The starting design is a minibinder of 87 residues, modelled against a universal stress protein family protein from Actinoplanes. Every structure and effect described here comes from a computer prediction, and none has been measured.

Target sequence: MDRNLNSIAVDRLAAAVRARLRDDLADHVRGFPEHGVVEVTTPSPPRGAVVVAAVSGDAGSCAVVRYANHRALDLGVPLRVAHAWSGRSAMVTDLLLTSVLFECLGPHDAAAAERAILHDPDAGNALRALSHESRLLVVSSATGLTGSRLLGDTVVSLIGHTACPLAIVLPSAGTSTASSWATRSGAAGLNL

Starting design: GKAKLRVTFEPGPGSPPLDPEIFKEADPNVKAYRDKDGNLVVEVINIDVSLSPEDKHKKGFKKVYERLEEKGVDIDTFTYRTTQKQV

Computed backbone of the complex, before any changes:
Amino acid sequence: MDRNLNSIAVDRLAAAVRARLRDDLADHVRGFPEHGVVEVTTPSPPRGAVVVAAVSGDAGSCAVVRYANHRALDLGVPLRVAHAWSGRSAMVTDLLLTSVLFECLGPHDAAAAERAILHDPDAGNALRALSHESRLLVVSSATGLTGSRLLGDTVVSLIGHTACPLAIVLPSAGTSTASSWATRSGAAGLNL
Amino acid sequence: GKAKLRVTFEPGPGSPPLDPEIFKEADPNVKAYRDKDGNLVVEVINIDVSLSPEDKHKKGFKKVYERLEEKGVDIDTFTYRTTQKQV
């Protein structure tokens, strides 16, 4: 049942993403229902060597970090967890990232992740800049949400404008049961 | 073995780089220097390896944050990165 619900939600997300791309880029959108994710590839190979998880502290943060860690392990590259926000103290931000990392990842992976705190009032601009040095940029579909839309304003500003592939994660993917991707991330050695 | 937390501060737009002198002689387990790009690097060394990885991070970051607050430095205007290592 969860896969059927994810399939419908992923199809809707993929359609929303395609609607914001030129027609020639629509074939670069792929849905992954088992992860609750839509990925947008770039025409050229990415240059960077880290997976970046963009964490805003909303309900989607855990799904983002878990999927980003899964992809970092699968690609054999480090995980970077980035927070690009203005108006929040460094102590609050550090507690936020600490909570997300250690609640959502195993303690080894959480401790190994690099944290990057980007002071930029425009999160989309900061994340686009990071995409030039990233292998994959992972965001929640709700990042920058200011209403009941399917896509937040930050995500809208990224679609078609990143230098690396963009993974857009449904917030509910990280809160469903111990999903296969979360189990694989915690025990990934058995699936390699 | 011992644990270490490294914090690297990049200057924000219009902000001067932080001065390593902020951390001079504050704590023998806190080292500060500039990297090759001129960024301030602060290392909290000799963190007890028996602590959980979460508590190692919290202990290390608290030392850095408290010193900056003591010196009136607004950390919230800087981009910074943290990494944890075991020595």
């Amino acid at each position: 049942m969860d896969r059927n619900l994810n399939s419908i939600a992923v199809d809707r997300l993929a359609a929303a993403v395609r609607a914001r791309l030129r027609d020639d880029l629509a074939d670069h959108v792929r849905g992954f229902p088992e992860h609750g994710v839509v990925e947008v590839t770039t025409p050229s190979p990415p240059r960077g060597a880290v997976v970046v998880a963009a964490v805003s502290g909303d309900a989607g943060s855990c799904a983002v970090v878990r999927y980003a860690n899964h992809r970092a392990l699968d690609l054999g590259v480090p995980l970077r967890v980035a927070h690009a926000w203005s108006g929040r103290s460094a102590m609050v931000t550090d507690l936020l990232l600490t909570s997300v990392l250690f609640e959502c990842l195993g303690p080894h992976d959480a401790a190994a992740a690099e944290r990057a705190i980007l002071h930029d009032p425009d999160a989309g601009n900061a994340l686009r800049a990071l995409s030039h040095e990233s292998r994959l940029l992972v965001v929640s579909s709700a990042t920058g949400l200011t209403g009941s839309r399917l896509l937040g304003d930050t995500v809208v500003s990224l679609i078609g404008h990143t230098a690396c592939p963009l993974a857009i994660v449904l917030p509910s993917a990280g809160t469903s049961t111990a999903s296969s991707w979360a189990t694989r991330s915690g025990a990934a050695g058995l699936n390699l | 073995g011992k644990a270490k937390l490294r914090v690297t501060f990049e200057p924000g737009p219009g902000s001067p780089p932080l001065d390593p002198e902020i951390f001079k002689e504050a704590d023998p387990n806190v080292k500060a220097y500039r990297d090759k790009d001129g960024n301030l690097v602060v290392e909290v060394i000799n963190i007890d390896v028996s602590l959980s990885p979460e508590d190692k991070h919290k202990k290390g970051f608290k030392k850095v944050y408290e010193r900056l607050e003591e010196k009136g430095v607004d950390i919230d205007t800087f981009t910074y990165r943290t990494t944890q290592k075991q020595v």

The binder holds on with a helix and a strand. Its second helix lies along the target's helical surface from Ala90 to Phe102, with binder His57 hydrogen bonding to target Asp94 and Arg115. Its fourth strand pairs, backbone to backbone, with the target strand carrying Arg115 and Ile117. Each trial edits the incumbent, the best design so far, and is compared with it.

## Trial 1: positions 54, 80 and 82

With glutamate 54 to lysine, tyrosine 80 to phenylalanine and threonine 82 to tryptophan, does the binder become less sticky? Yes, it is predicted to be less sticky.

In the incumbent, Glu54 rests on target Thr98 and Phe102, while Tyr80 and Thr82 make the strand pairing. The variant has no reliable pose, so its contacts are unknown. A bulky tryptophan might crowd the paired strands, but the edits cannot be judged separately.

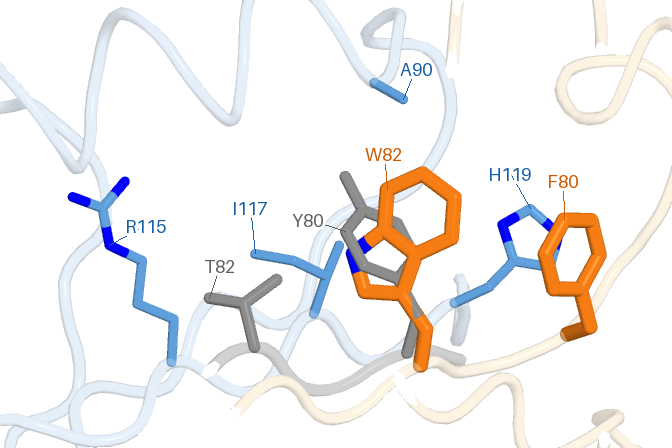
Tyrosine 80 to phenylalanine and threonine 82 to tryptophan, laid onto the earlier pose near target Arg115 and Ile117, with old side chains gray, new ones orange and target residues blue. Each close-up shows one of several predicted models, with close polar atoms joined by dashes; some don't hold up in repeat predictions, and the text doesn't count them.

## Trial 2: positions 54, 76 and 78

Should you prioritize a binder with glutamate 54 to aspartate, aspartate 76 to glutamate and phenylalanine 78 to aspartate? No, predicted binding falls.

Binder Asp76 sits in a loop, touching target Ser89 and hydrogen bonding to the backbone of Ala90, while Phe78 only grazes target Ile117 and His119. Again the model cannot place the variant with confidence. Changing the reach of the acids, or putting a charge where a ring supported the strand, could be responsible.

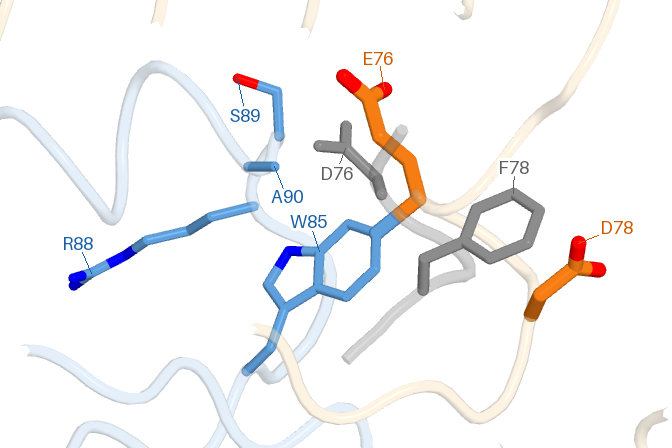
Aspartate 76 to glutamate and phenylalanine 78 to aspartate, with target Trp85, Arg88, Ser89 and Ala90.

## Trial 3: positions 61, 65 and 76

Are phenylalanine 61 to proline, tyrosine 65 to proline and aspartate 76 to leucine harmful or helpful to the complex? Very harmful, by prediction.

The binder's Phe61 and Tyr65 cover target Met91, reaching Asp94 and Ala90 respectively. Proline removes those rings and lacks the backbone hydrogen a helix needs, while leucine cannot make a side-chain hydrogen bond. No dependable pose emerges, and a disrupted helix is a plausible cause.

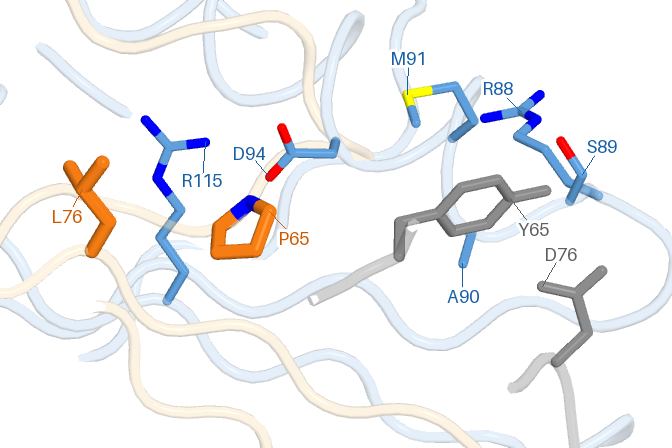
Aspartate 76 to leucine and tyrosine 65 to proline, laid onto the earlier pose near target Ser89, Ala90, Met91 and Asp94.

## Trial 4: position 54

Good or bad for binding: glutamate 54 to isoleucine? Bad, the model predicts.

A greasy side chain might seem a natural partner for target Thr98 and Phe102, yet this edit alone leaves the pose uncertain. Isoleucine branches close to the backbone and may fit here less well than long, flexible glutamate.

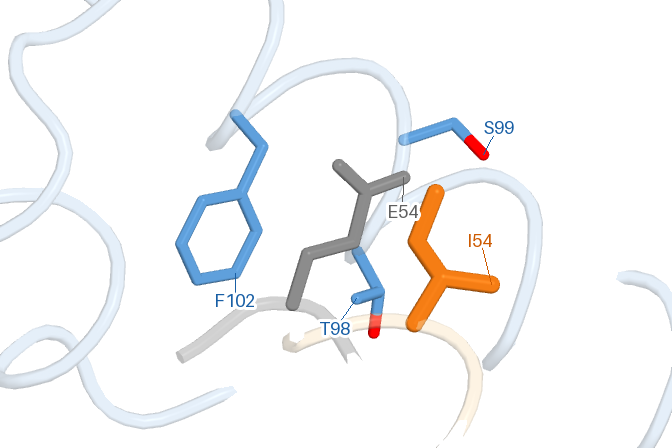
Glutamate 54 to isoleucine, beside target Thr98, Ser99 and Phe102.

## Trial 5: position 79

A quick check on threonine 79 to asparagine: gain, loss or wash? A large predicted gain.

Like the threonine, Asn79 lies against target Leu118 and hydrogen bonds to the backbone of His119. Nearby, binder Tyr80 loses its touch on target Ala90. These contacts do not explain the gain, though the amide may offer a better bonding geometry. The Asn79 design becomes the incumbent.

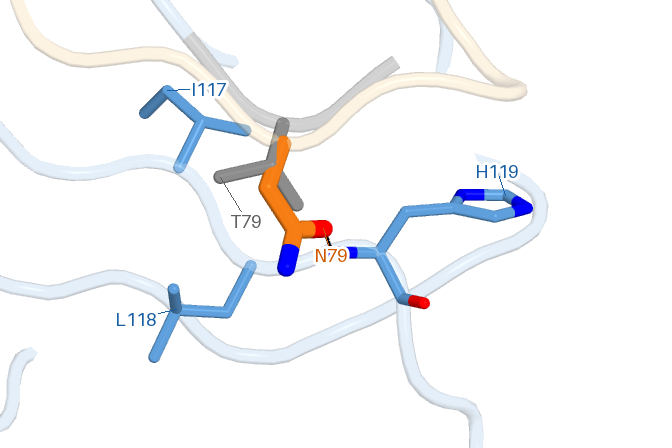
Threonine 79 to asparagine, with target Ile117, Leu118 and His119.

## Trial 6: position 54

Does glutamate 54 to lysine cost anything in binding? No, predicted binding holds about level.

Lys54 keeps the contacts with target Thr98 and Phe102, and binder Asp76 picks up target Trp85. Since reversing the charge matters so little, the flexible carbon stem common to both residues probably does the packing. The edit is not kept.

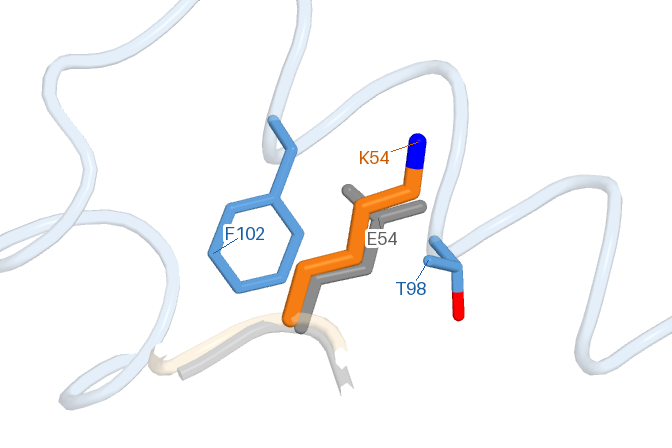
Glutamate 54 to lysine, against target Thr98 and Phe102.

## Trial 7: position 54

Does glutamate 54 to tyrosine make the binder less sticky? Yes, far less sticky in the prediction.

Tyr54 still meets target Thr98 and Phe102, so the contacts alone do not account for the drop. Taken with isoleucine and lysine, the result suggests that this spot prefers a slim side chain with a charged tip to a rigid or branched one.

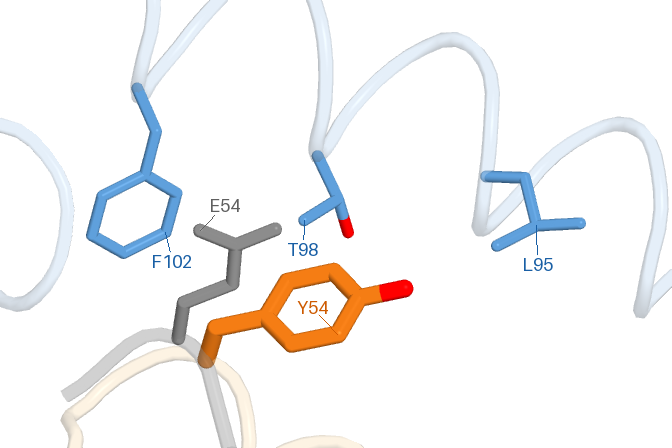
Glutamate 54 to tyrosine, near target Leu95, Thr98 and Phe102.

## Trial 8: positions 61, 77 and 81

Should phenylalanine 61 to asparagine, threonine 77 to tyrosine and arginine 81 to aspartate go high on your list to make? No, expected binding falls sharply.

The pose shifts. Asn61 trades the ring's packing on target Ala90, Met91 and Asp94 for a hydrogen bond to Asp94. Asp81 gives up the arginine's salt bridge to target Glu114 and just brushes Arg115. Tyr77 makes only glancing contact with target His119, where threonine had no steady partner. The lost ring and the lost salt bridge are both suspects.

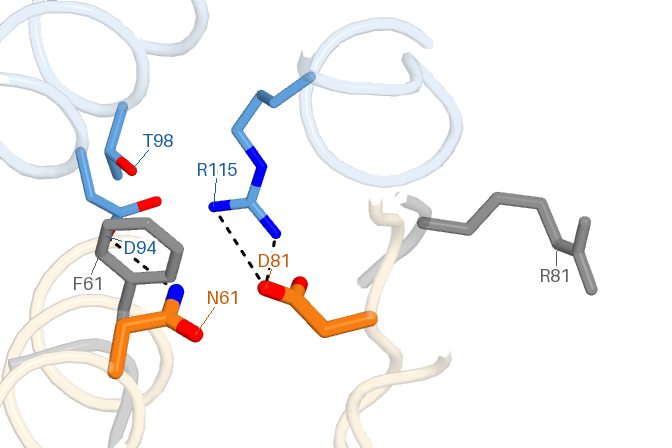
Arginine 81 to aspartate and phenylalanine 61 to asparagine, with the old binder laid onto the new pose near target Asp94, Thr98 and Arg115.

## Trial 9: positions 78 and 82

Do phenylalanine 78 to threonine and threonine 82 to arginine harm or help the complex? They are predicted to harm it.

Binder Thr82 paired with target Arg115, but Arg82 pairs with Ile117 and touches Ala90, while the backbone of Thr78 bonds to target His119. The strand appears to have slipped out of register. The helix moves too: binder His57 loses its bond to target Asp94, and binder Phe61 leaves target Met91 for Arg115. The new contacts seem a poor exchange for the old alignment.

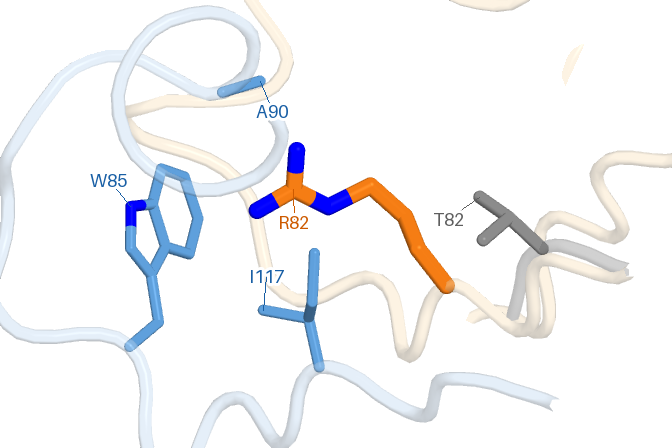
Threonine 82 to arginine, with the old binder laid onto the new pose near target Trp85, Ala90 and Ile117.

## Trial 10: positions 54 and 81

Good or bad for binding: glutamate 54 to aspartate with arginine 81 to glutamate? Very bad, as computed.

The binder shifts, and the shorter Asp54 leaves target Thr98 and Phe102, merely skimming Leu95. Glu81 loses the salt bridge to target Glu114 and lands on Leu118, near the like-charged Glu133. Binder His57 also lets go of target Arg115. Both variants with an acid at 81 fare much worse, which suggests a preference for positive charge, although neither isolates that edit.

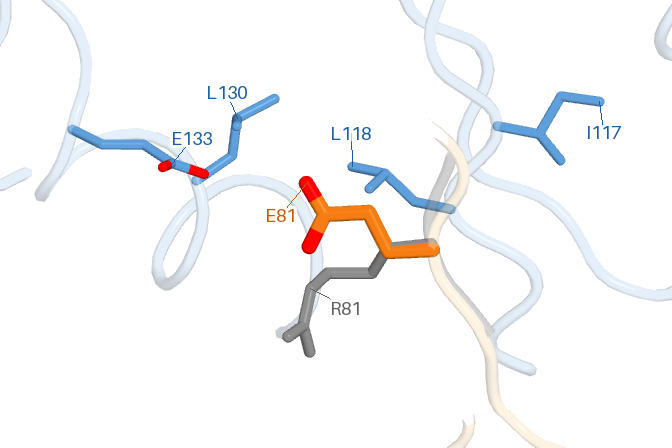
Arginine 81 to glutamate, with the old binder laid onto the new pose near target Leu118, Leu130 and Glu133.

## Trial 11: positions 76 and 77

What about aspartate 76 to tryptophan with threonine 77 to histidine: gain, loss or wash? A predicted loss.

Trp76 spreads over target Trp85, Gly87, Arg88 and His119 and keeps its backbone bond to His119, but drops the aspartate's contacts with Ser89 and Ala90. His77 hardly reaches target His119. Covering more surface does not pay here, perhaps because this largely polar stretch offers a big ring little shelter.

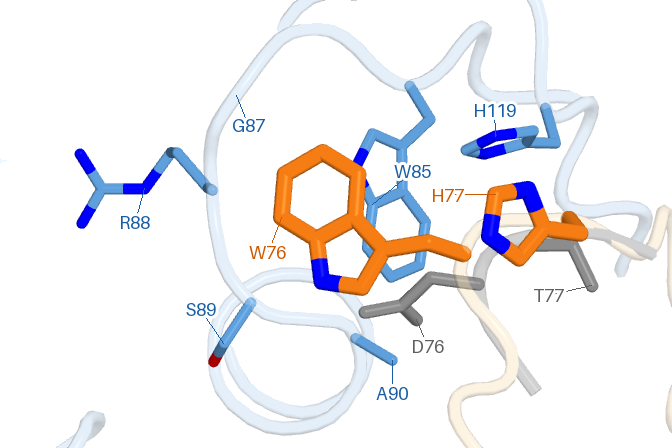
Aspartate 76 to tryptophan and threonine 77 to histidine, near target Trp85, Gly87, Arg88 and His119.

## Trial 12: positions 54 and 84

Does glutamate 54 to lysine with glutamine 84 to leucine cost any binding? No, predicted binding improves.

Lys54 again sits on target Thr98 and Phe102, and Leu84, like the glutamine, only brushes target Ala111. Binder Thr83 now hydrogen bonds to target Glu114, while binder Asp76 releases target Ser89 and Ala90. Lysine alone was neutral, so leucine, by itself or with the lysine, appears to make the difference, although its slight contact does not show how. Both edits enter the incumbent.

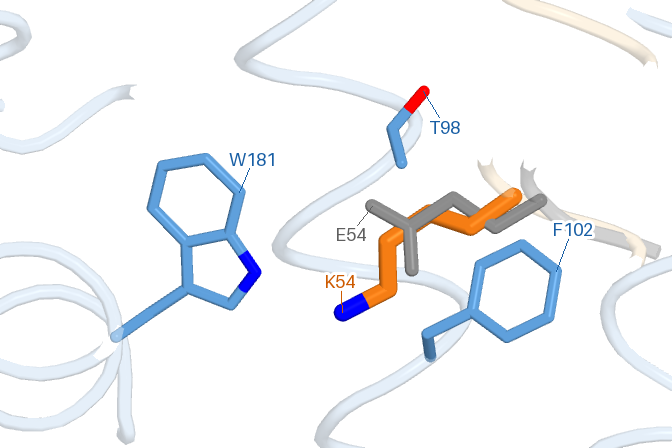
Glutamate 54 to lysine, with target Thr98, Phe102 and Trp181.

## Trial 13: positions 57, 75 and 80

With histidine 57 to isoleucine, isoleucine 75 to methionine and tyrosine 80 to isoleucine, is the binder less sticky? Yes, the model expects it to be.

Ile57 cannot keep the histidine's hydrogen bond to target Arg115, though it still touches that residue and adds Phe102. Met75 stays on target Ala90, and Ile80 preserves the pairing with target Ile117. Binder Tyr65 loses contact with target Ala90. These modest changes do not single out a cause.

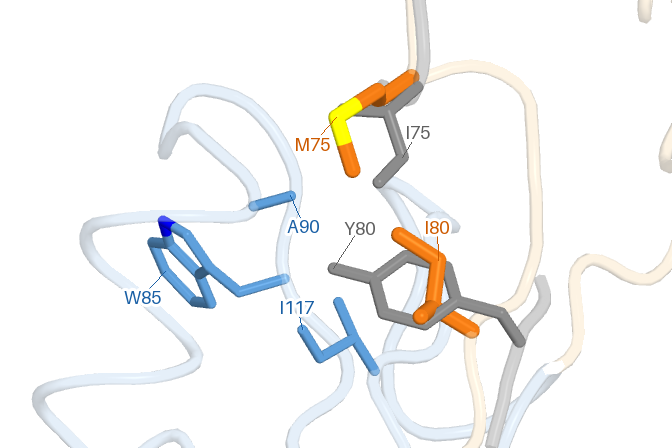
Tyrosine 80 to isoleucine and isoleucine 75 to methionine, near target Trp85, Ala90 and Ile117.

## Trial 14: positions 57, 80 and 84

Should you prioritize histidine 57 to isoleucine, tyrosine 80 to isoleucine and leucine 84 to phenylalanine together? Yes, predicted binding rises.

Ile57 leaves target Arg115 for Phe102 and Ala111, and Phe84 settles against Ala111, which leucine only brushed. Ile80 keeps its backbone bond to target Ile117 but no longer packs there. Binder Lys58 and Phe61 gain target Leu95, while Phe61 and Ile75 leave target Ala90.

The same two isoleucines appeared in the previous trial, so the contrast lies in adding Phe84, keeping Ile75, or both. Ile57 and Phe84 may form a shared nonpolar patch around target Ala111. All three edits are carried forward.

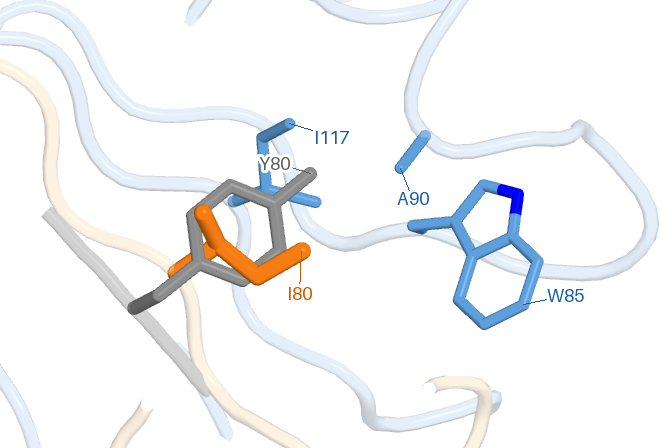
Tyrosine 80 to isoleucine, near target Trp85, Ala90 and Ile117.

## Trial 15: positions 12 and 65

Are glycine 12 to leucine and tyrosine 65 to histidine harmful or helpful? Harmful, according to the prediction.

Binder Tyr65 covers target Ala90, Met91 and Asp94 and hydrogen bonds to Asp94, whereas the smaller His65 keeps only Met91. Leu12, in a loop, makes a new contact with target His119, but binder Asp76 loses its backbone bond there while regaining target Ser89 and Ala90. Either the shorter ring or a disturbed loop could explain the loss.

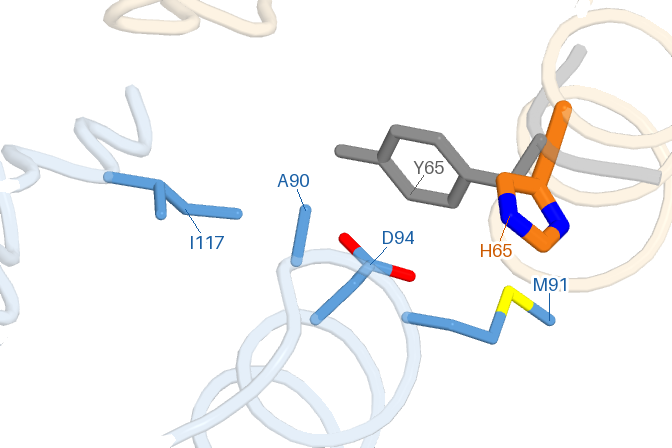
Tyrosine 65 to histidine, with target Ala90, Met91, Asp94 and Ile117.

## What the target wants

The best design is the one from trial 14, with Lys54, Ile57, Asn79, Ile80 and Phe84. Its interface is modelled with confidence, and its predicted binding is far better than the start's.

Final design: GKAKLRVTFEPGPGSPPLDPEIFKEADPNVKAYRDKDGNLVVEVINIDVSLSPKDKIKKGFKKVYERLEEKGVDIDTFNIRTTFKQV

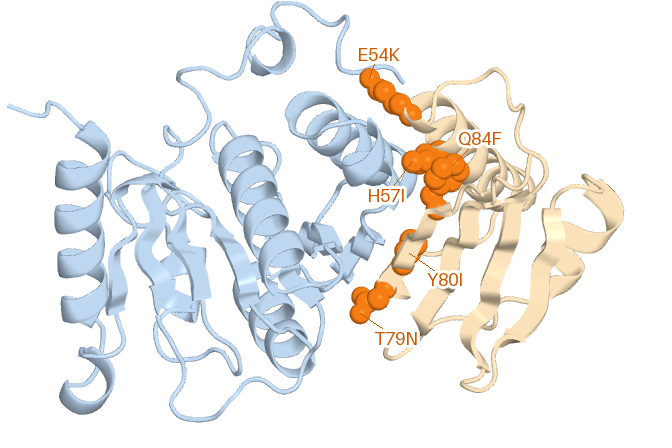
The whole final complex, with the target pale blue, the binder pale orange and side chains that differ from the start as orange spheres.

On the binder's helix, the predictions favor keeping Phe61 and Tyr65 over target Met91 and Asp94, and a long, flexible lysine or glutamate at 54 against target Thr98 and Phe102. Isoleucine at 57 does well in company with phenylalanine at 84, both meeting target Ala111.

On the strand, they favor asparagine at 79, the clearest single gain, beside target Leu118 and His119. Binder positions 80 and 82 should keep their backbone pairing with target Ile117 and Arg115. Arginine suits 81, where it bridges to target Glu114 at the start and Glu133 in the final design, despite the nearby target Arg80.

The predictions argue against isoleucine or tyrosine at 54. Less firmly, since these edits came in groups, they discourage prolines in the helix, smaller residues at 61 and 65, acids at 81, large side chains at 82 and replacing Asp76.